# Fitting a nanobody to the surface of YoeB

How do you grip a surface where oily side chains, charged groups and bare backbone lie side by side? Covering a nonpolar group can pay, but a polar group stripped of its water needs a new partner. That was the problem posed by a patch of strands and helices on our target, the bacterial endoribonuclease YoeB.

The target sequence was: MYSIFYDKKALKDIPKLKASKLDSKTKALIDILRENPYQSPPPYEKLQGDLQGAYSRRINIQHRLVYEVIEDIQTVKIISMWSHYEF

The binder, a nanobody of 120 residues, started as: EVQLLESGGGEVQPGGSLRLSCAASGFTVSDAVMSWYRQAPGKQREWVSEILSEGVISYAESVKGRFTISRDNAKNTLYLQMSSLRAEDTAVYYCAKSVAEISSGGALHWGQGTLVTVKP

Folding the sequences together gives this model.
Amino acid sequence: MYSIFYDKKALKDIPKLKASKLDSKTKALIDILRENPYQSPPPYEKLQGDLQGAYSRRINIQHRLVYEVIEDIQTVKIISMWSHYEF
Amino acid sequence: EVQLLESGGGEVQPGGSLRLSCAASGFTVSDAVMSWYRQAPGKQREWVSEILSEGVISYAESVKGRFTISRDNAKNTLYLQMSSLRAEDTAVYYCAKSVAEISSGGALHWGQGTLVTVKP
């Protein structure tokens, strides 16, 4: 089981999740991370570039949960709960 | 300096109730994500509950309907109201500040823990 830790910057996403009613979906994804951050399905992506070593899971078509897995302390660090891709 | 001091643990019969407290200093609990974890003898620490800065609350499936997390912002204190206690709830309970800058190698801030013993 993994502990969940939030980056301070990710706290800004909480009001947005509540306002768009995505907080339940996001909680469900975080619960998966507590059990096994590598569980698939649902699918995840391993990120590259500046976020190399981080992971992404889709909350909806536009928004992603972005996190790191810190194996040494069995902790998942939540980097963003509102990351989004532009089309 | 962040400090977390748990209290309210003790010995209780099955079906009983306890309220755990976590006095926080060095930060404002309403600005943080606050969590309860527990560790039974010989087991890994497991998540129990958390409350986010906007008041979003989550529980582990094993405690839903029996435990209630809350906070008193005026006292800067986190609570865990436990009811319908079972032998499997026996553990050391830890309060945690589950938000910080941990960009590399940072650790969660944990309290010292408070022991809850539910007699079989």
């Amino acid at each position: 089981m993994y502990s969940i830790f939030y980056d301070k910057k990710a706290l800004k996403d909480i009001p947005k999740l509540k306002a768009s009613k995505l907080d339940s979906k996001t909680k469900a994804l975080i619960d998966i991370l507590r059990e096994n951050p590598y569980q698939s399905p649902p699918p995840y992506e391993k990120l590259q570039g500046d976020l190399q070593g981080a992971y992404s899971r889709r909350i909806n078509i536009q928004h992603r949960l972005v996190y790191e897995v810190i194996e040494d302390i069995q902790t998942v660090k939540i980097i963003s709960m509102w990351s989004h891709y532009e089309f | 300096e962040v400090q977390l001091l748990e209290s309210g643990g003790g010995e209780v019969q099955p079906g009983g109730s306890l309220r755990l407290s976590c006095a926080a200093s060095g930060f404002t609990v309403s600005d943080a994500v606050m969590s309860w974890y527990r560790q039974a003898p010989g087991k890994q620490r497991e998540w129990v509950s958390e409350i986010l800065s906007e008041g979003v609350i989550s529980y582990a499936e094993s405690v839903k309907g029996r435990f209630t997390i809350s906070r008193d912002n005026a006292k800067n204190t986190l609570y865990l109201q436990m009811s319908s206690l079972r032998a499997e709830d026996t553990a050391v309970y830890y309060c945690a500040k589950s938000v910080a800058e941990i960009s590399s190698g940072g650790a969660l801030h944990w309290g010292q823990g408070t022991l809850v013993t539910v007699k079989p």

Every structure and outcome here was computed, and none was confirmed by experiment. Numbering runs sequentially along each chain, with no antibody scheme, and CDR1, CDR2 and CDR3 are the binder's variable loops. Each variant was compared with the baseline, the best design up to that point.

## p.Glu50Val

In the prediction, p.Glu50Val appeared to impair binding severely. The binder's Glu50, in CDR2, had formed a salt bridge with target Arg34, and had both leaned on and hydrogen-bonded to target Tyr6. With valine, the binder could not be placed reliably, presumably because a short hydrocarbon supplies neither charge nor hydrogen bonds.

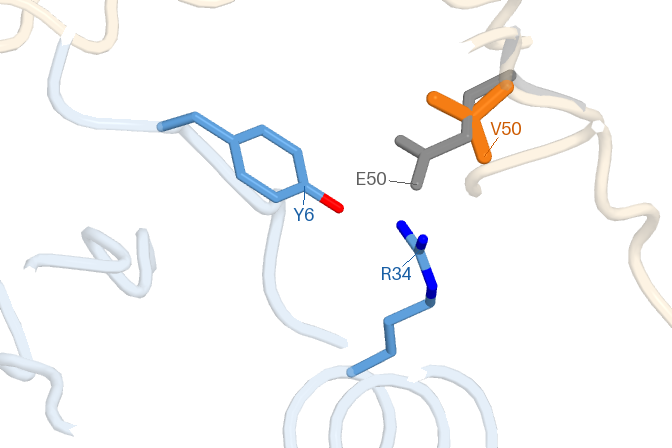
Here p.Glu50Val is laid onto the earlier pose, with the old side chain gray, the new one orange, and target Tyr6 and Arg34 blue. Each close-up shows one of several predicted models, with close polar atoms joined by dashes; the text counts only contacts that most of the models share.

## p.Glu54Leu

The p.Glu54Leu variant's predicted grip on the target was tighter than before. This CDR2 glutamate had rested against target Ile14, Pro15 and Lys18, with a backbone hydrogen bond to the lysine. Leucine kept only Ile14 and Pro15, nonpolar partners that plausibly suited it better than a carboxylate.

Elsewhere, binder Val33, Val99 and Ile102 gained contact with target Leu11, Phe5 and Ile70, respectively. Binder Tyr37 let go of target Ser3 and Ile4, and binder Ser98 lost its backbone hydrogen bond with target Tyr6, so the benefit may not have been purely local. This variant became the baseline.

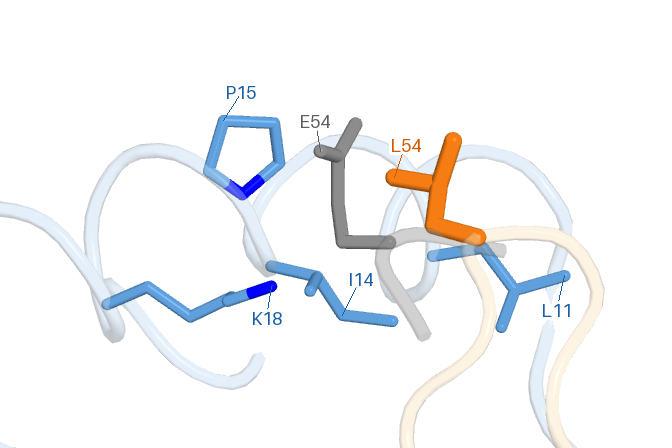
The change p.Glu54Leu is shown with target Leu11, Ile14, Pro15 and Lys18.

## p.Ile102Tyr

As modelled, p.Ile102Tyr probably impaired binding. In CDR3, isoleucine had nestled against target Phe5, Ile70 and Lys77. Tyrosine found no lasting partner, and binder Val99 and Ala107 lost touch with target Phe5 and Thr75, respectively. The ring may have been too large for the space, and Ile102 stayed.

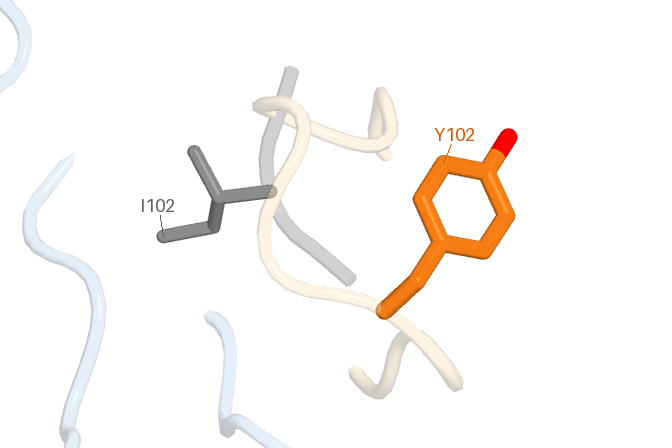
For p.Ile102Tyr, the old binder is laid onto the new pose, with no target residue near enough to draw.

## p.Ser103Val

After p.Ser103Val, the computed affinity was about the same. This CDR3 serine had only grazed target Ile73, and valine made no persistent contact. There seemed to be little to lose at this edge of the interface, and the baseline stood.

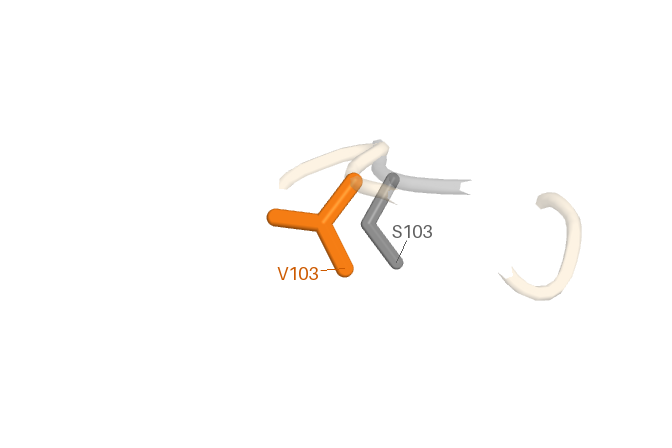
The change p.Ser103Val is shown with no target residue within drawing range.

## p.Leu52Val

The change p.Leu52Val appeared to weaken predicted binding greatly. Leu52, in the binder's CDR2, had lain against target Tyr6 and Ile14, spanning a strand and a helix. The variant had no dependable bound arrangement and was dropped. Valine is also nonpolar but a carbon shorter, which suggests that reach mattered.

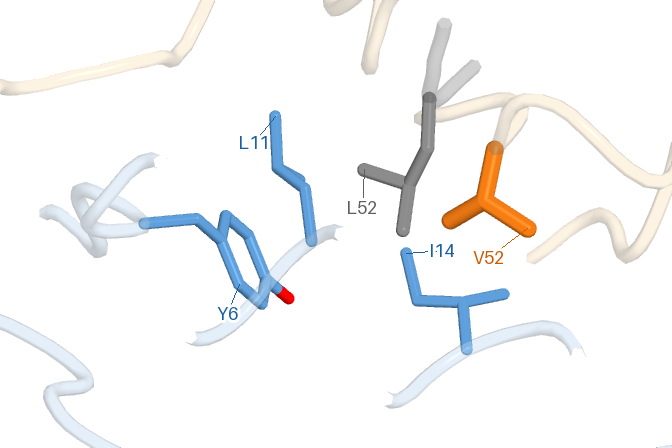
The change p.Leu52Val is shown with target Tyr6, Leu11 and Ile14.

## p.Gly106Asp

The p.Gly106Asp variant's modelled grip was scarcely tighter or looser than before. The CDR3 glycine had brushed target Ile73, whereas aspartate held no steady partner. Binder Ile102 lost target Lys77 and binder Ala107 lost target Phe5, apparently at little cost. Glycine was retained.

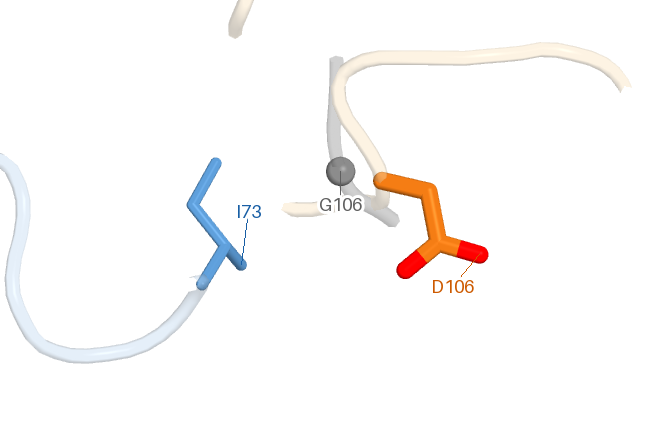
The change p.Gly106Asp is shown beside target Ile73.

## p.Glu101Arg

By prediction, p.Glu101Arg probably impaired binding severely. Glu101, in the binder's CDR3, had made no stable contact with the target, yet arginine left the complex without a trustworthy structure. The contacts did not explain this, although reversing the charge might have disturbed the loop. The change was discarded.

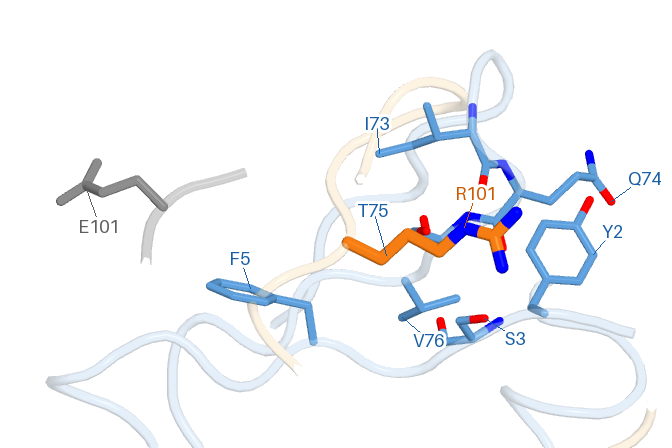
Here p.Glu101Arg is laid onto the earlier pose, among target residues including Phe5, Ile73 and Thr75.

## p.Ser58Arg

After p.Ser58Arg, the expected affinity was far lower. In the baseline, this CDR2 serine had only just reached target Lys27, and with arginine no convincing placement emerged. A long, positive side chain may have been crowded there, or repelled by the lysine. Serine stayed.

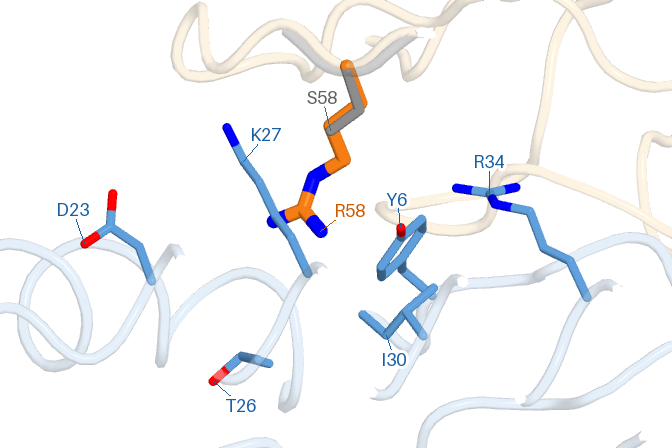
Here p.Ser58Arg is laid onto the earlier pose, near target residues including Lys27, Ile30 and Arg34.

## p.Gly106Ile

The change p.Gly106Ile appeared to damage modelled binding badly. Glycine's faint contact with target Ile73 gave way to an uncertain position for the whole binder, and the variant was set aside. Remember that aspartate had been tolerated, so glycine itself was not essential. Perhaps this part of CDR3 could not accommodate a bulky side chain branched next to the backbone.

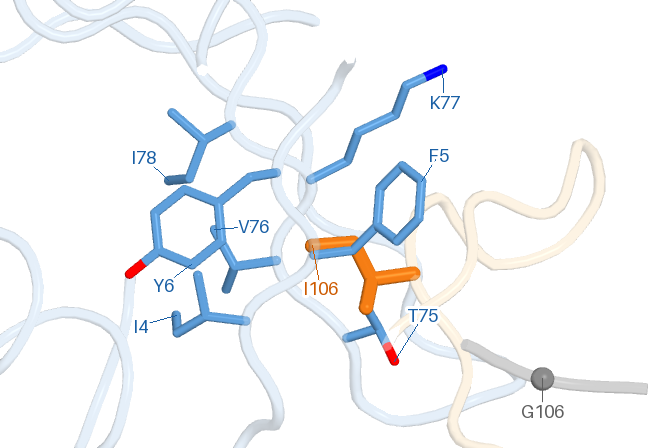
Here p.Gly106Ile is laid onto the earlier pose, near target residues including Phe5, Thr75 and Lys77.

## p.Leu54Val

The p.Leu54Val variant's predicted grip was much as before. Leucine had touched target Ile14 and Pro15, while valine reached only Ile14. Nonpolar character thus seemed to count for more than length at this CDR2 position, in contrast to position 52. The baseline kept leucine.

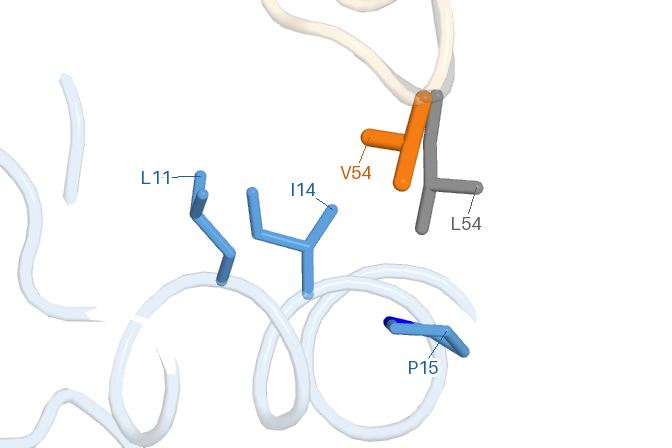
The change p.Leu54Val is shown with target Leu11, Ile14 and Pro15.

## p.Val33Ile

As computed, p.Val33Ile probably impaired binding by a wide margin. Val33, in the binder's CDR1, had sat against target Tyr6 and Leu11, and isoleucine yielded no reliable complex. This baseline may have been unable to absorb even a small disturbance in packing there. Valine remained.

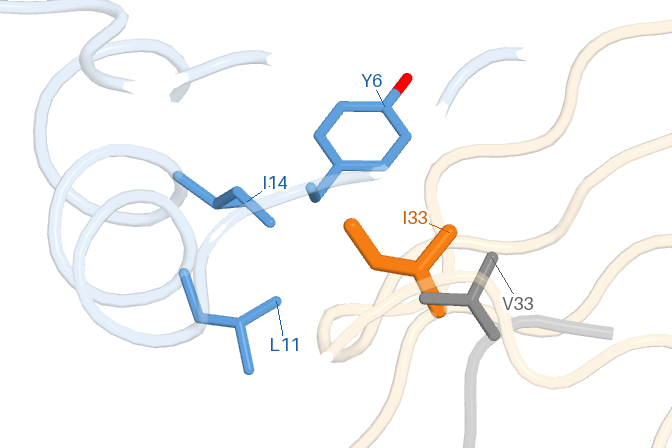
The change p.Val33Ile is shown with target Tyr6, Leu11 and Ile14.

## p.Glu50Trp

After p.Glu50Trp, the predicted affinity was far lower. Where glutamate had engaged target Tyr6 and Arg34, tryptophan left the binder with no settled position. Small and large uncharged replacements had now both fared poorly, pointing to the carboxylate as the likely requirement. Glu50 stayed.

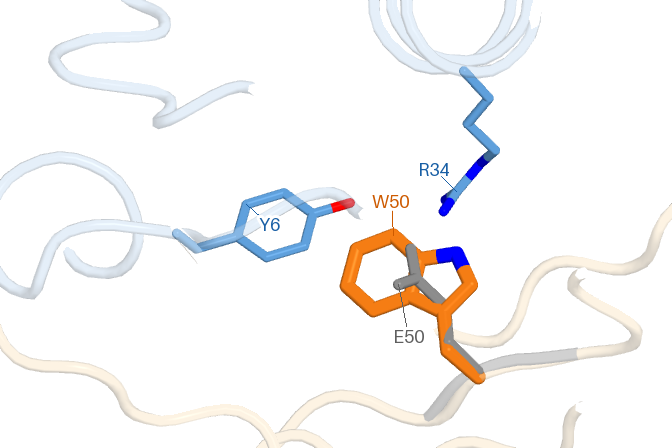
Here p.Glu50Trp is laid onto the earlier pose, beside target Tyr6 and Arg34.

## p.Leu54Lys

The change p.Leu54Lys appeared to reduce computed binding sharply. Leucine had covered target Ile14 and Pro15, but the lysine variant could not be positioned with confidence and was dropped. Both charged residues tried here fared worse than leucine, consistent with a nonpolar patch. Target Lys18 might also have repelled the new charge.

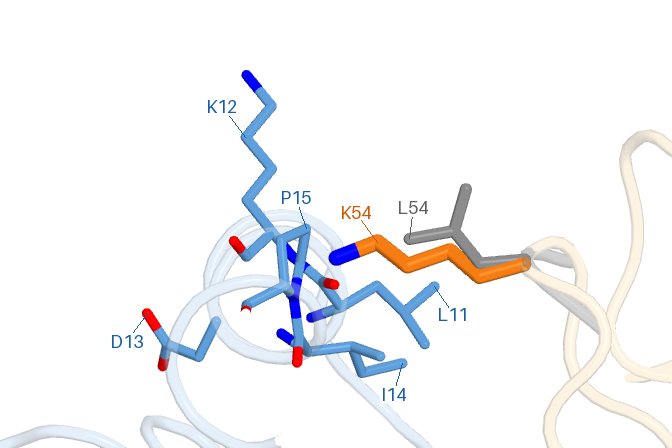
Here p.Leu54Lys is laid onto the earlier pose, along target Leu11 through Pro15.

## p.Leu52Gly

The p.Leu52Gly variant's expected grip was far looser than before. Glycine removed the side chain that had joined target Tyr6 and Ile14, and no credible arrangement remained. As with valine, unfilled space was a likely cause, perhaps compounded by a floppier CDR2. Leucine was kept.

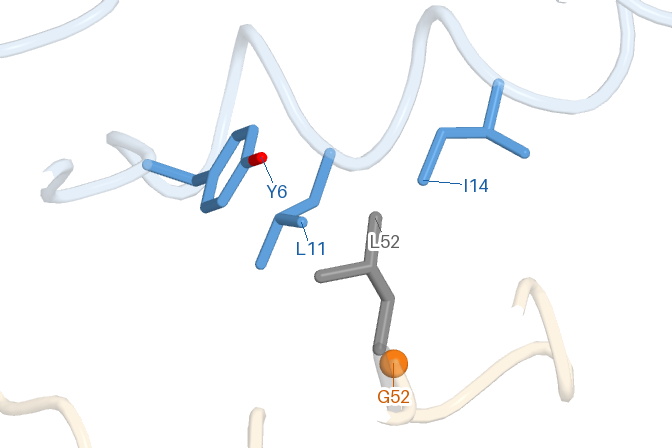
Here p.Leu52Gly is laid onto the earlier pose, beside target Tyr6, Leu11 and Ile14.

## p.Ser98Gln

In the prediction, p.Ser98Gln probably improved binding. The baseline's CDR3 serine had merely skimmed target Phe5. Glutamine lay against both Phe5 and Tyr6 and hydrogen-bonded to the backbone of Tyr6. Its extra length plausibly let it cover aromatic surface while bringing an amide to the strand. This variant, carrying Leu54 and Gln98, became the baseline.

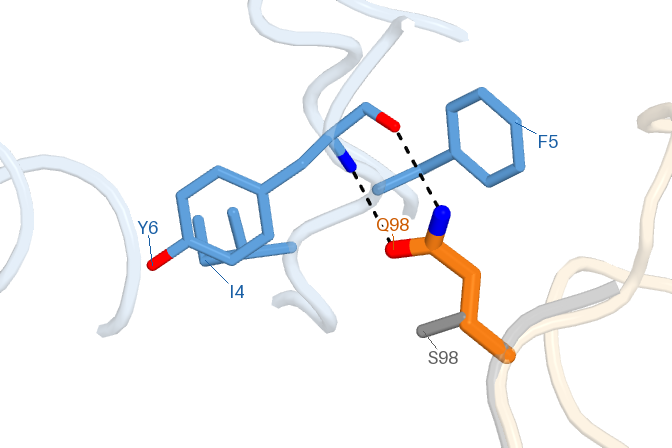
The change p.Ser98Gln is shown with target Ile4, Phe5 and Tyr6.

## p.Ser103Thr

After p.Ser103Thr, the modelled affinity was essentially unchanged. Threonine, like serine, made only glancing contact with target Ile73. Together with the valine result, this suggested that the position contributed little, and the change was not carried forward.

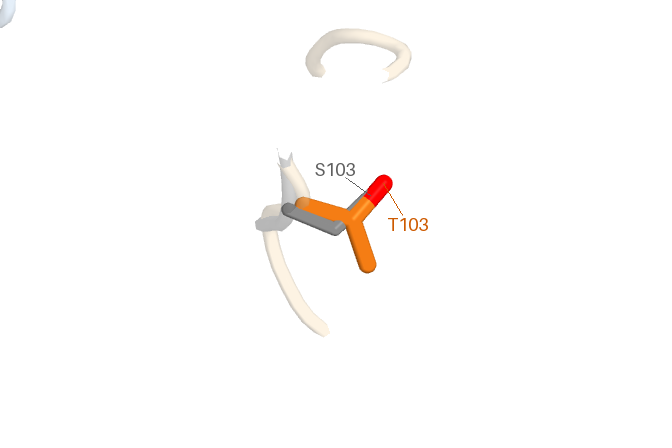
The change p.Ser103Thr is shown with no target residue close enough to draw.

## p.Ile102Pro

The change p.Ile102Pro appeared to have little effect on predicted binding. Proline preserved the contacts with target Phe5 and Ile70 but lost Lys77, and binder Glu101 came near the like charge of target Asp7. A compact nonpolar residue could apparently serve where tyrosine had not. The baseline retained isoleucine.

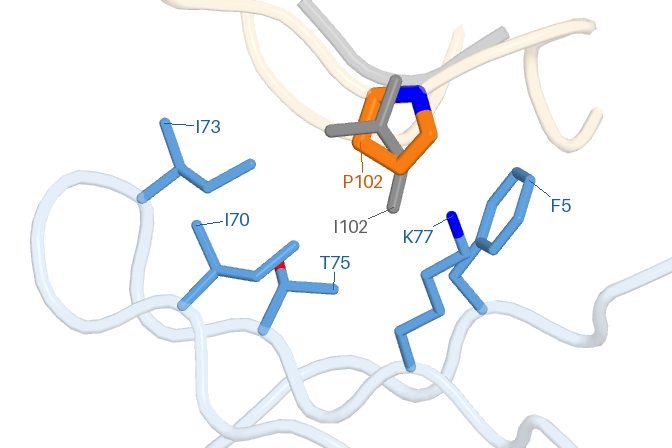
The change p.Ile102Pro is shown with target Phe5, Ile70, Ile73, Thr75 and Lys77.

## p.Val33Ile on the Gln98 baseline

This time, the p.Val33Ile variant's computed grip was about as tight as the baseline's. Isoleucine kept valine's contacts with target Tyr6 and Leu11, though binder Leu54 lost target Pro15 and binder Gln98 stopped packing against target Tyr6. Notice that the same change had been very costly with serine at 98. Gln98 may have steadied the interface enough to tolerate it. With no gain, valine stayed.

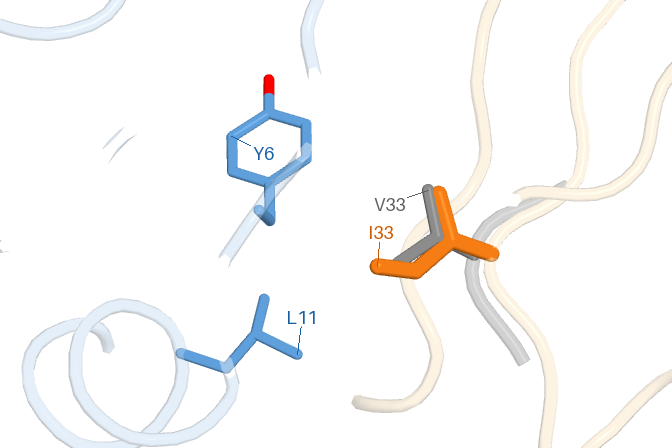
The change p.Val33Ile is shown with target Tyr6 and Leu11.

## p.Ala107Arg

As modelled, p.Ala107Arg probably impaired binding. Arginine kept this CDR3 alanine's contacts with target Phe5 and Thr75, and added packing and a hydrogen bond to target Ser3. Binder Leu54 also gained a backbone hydrogen bond to target Lys18. However, binder Val99 lost target Phe5, and binder Ile102 traded target Ile70 and Lys77 for Ile73. The new bonds seemingly did not repay the disturbed packing, and alanine remained.

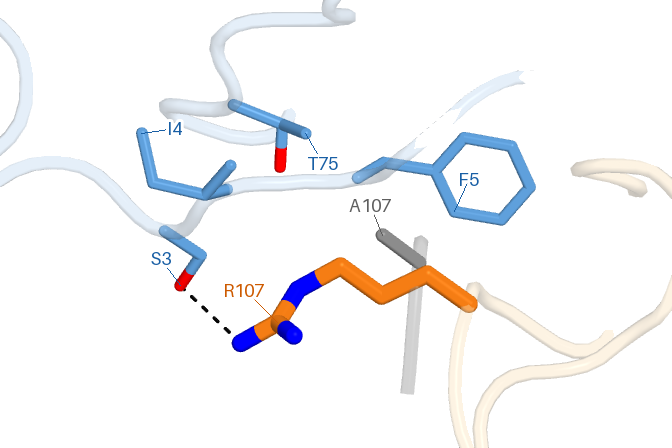
The change p.Ala107Arg is shown with target Ser3, Ile4, Phe5 and Thr75.

## p.Glu54Leu + p.Ser98Gln

The best design overall carried p.Glu54Leu + p.Ser98Gln. It was predicted to bind far better than the starting nanobody, with moderate confidence in the modelled interface.

Its sequence was: EVQLLESGGGEVQPGGSLRLSCAASGFTVSDAVMSWYRQAPGKQREWVSEILSLGVISYAESVKGRFTISRDNAKNTLYLQMSSLRAEDTAVYYCAKQVAEISSGGALHWGQGTLVTVKP

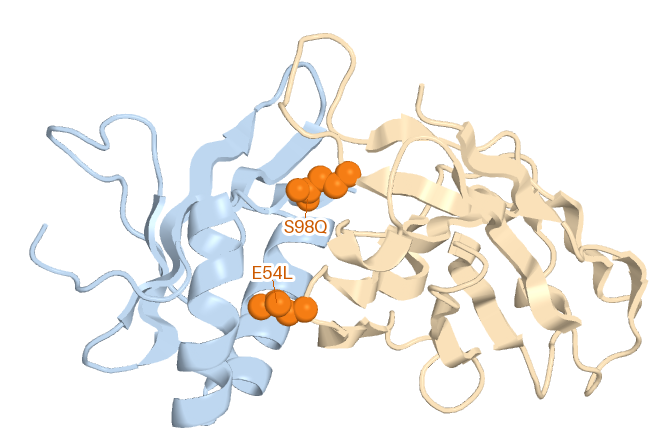
The whole complex is shown with the target pale blue, the binder pale orange, and the side chains from p.Glu54Leu + p.Ser98Gln as orange spheres.

So what did this target want? The predictions favored a binder gathered around target Phe5 and Tyr6 and the neighboring helix. In CDR2, that meant glutamate at 50 for target Tyr6 and Arg34, leucine's reach at 52, and a nonpolar residue at 54 facing target Ile14. In CDR1, valine at 33 was the safer partner for target Tyr6 and Leu11, since isoleucine was tolerated only alongside Gln98. In CDR3, they favored glutamine at 98 to reach the target's backbone, isoleucine or proline at 102 against target Phe5 and Ile70, and alanine over arginine at 107.

They disfavored losing the acid at binder position 50, shortening 52, charging 54, and placing tyrosine at 102 or isoleucine at 106. Every positive charge introduced, at 54, 58, 101 or 107, lowered predicted binding. Position 103 accepted the small replacements tried, but positions 58, 101 and 106 showed that a residue with little target contact could still be costly to change.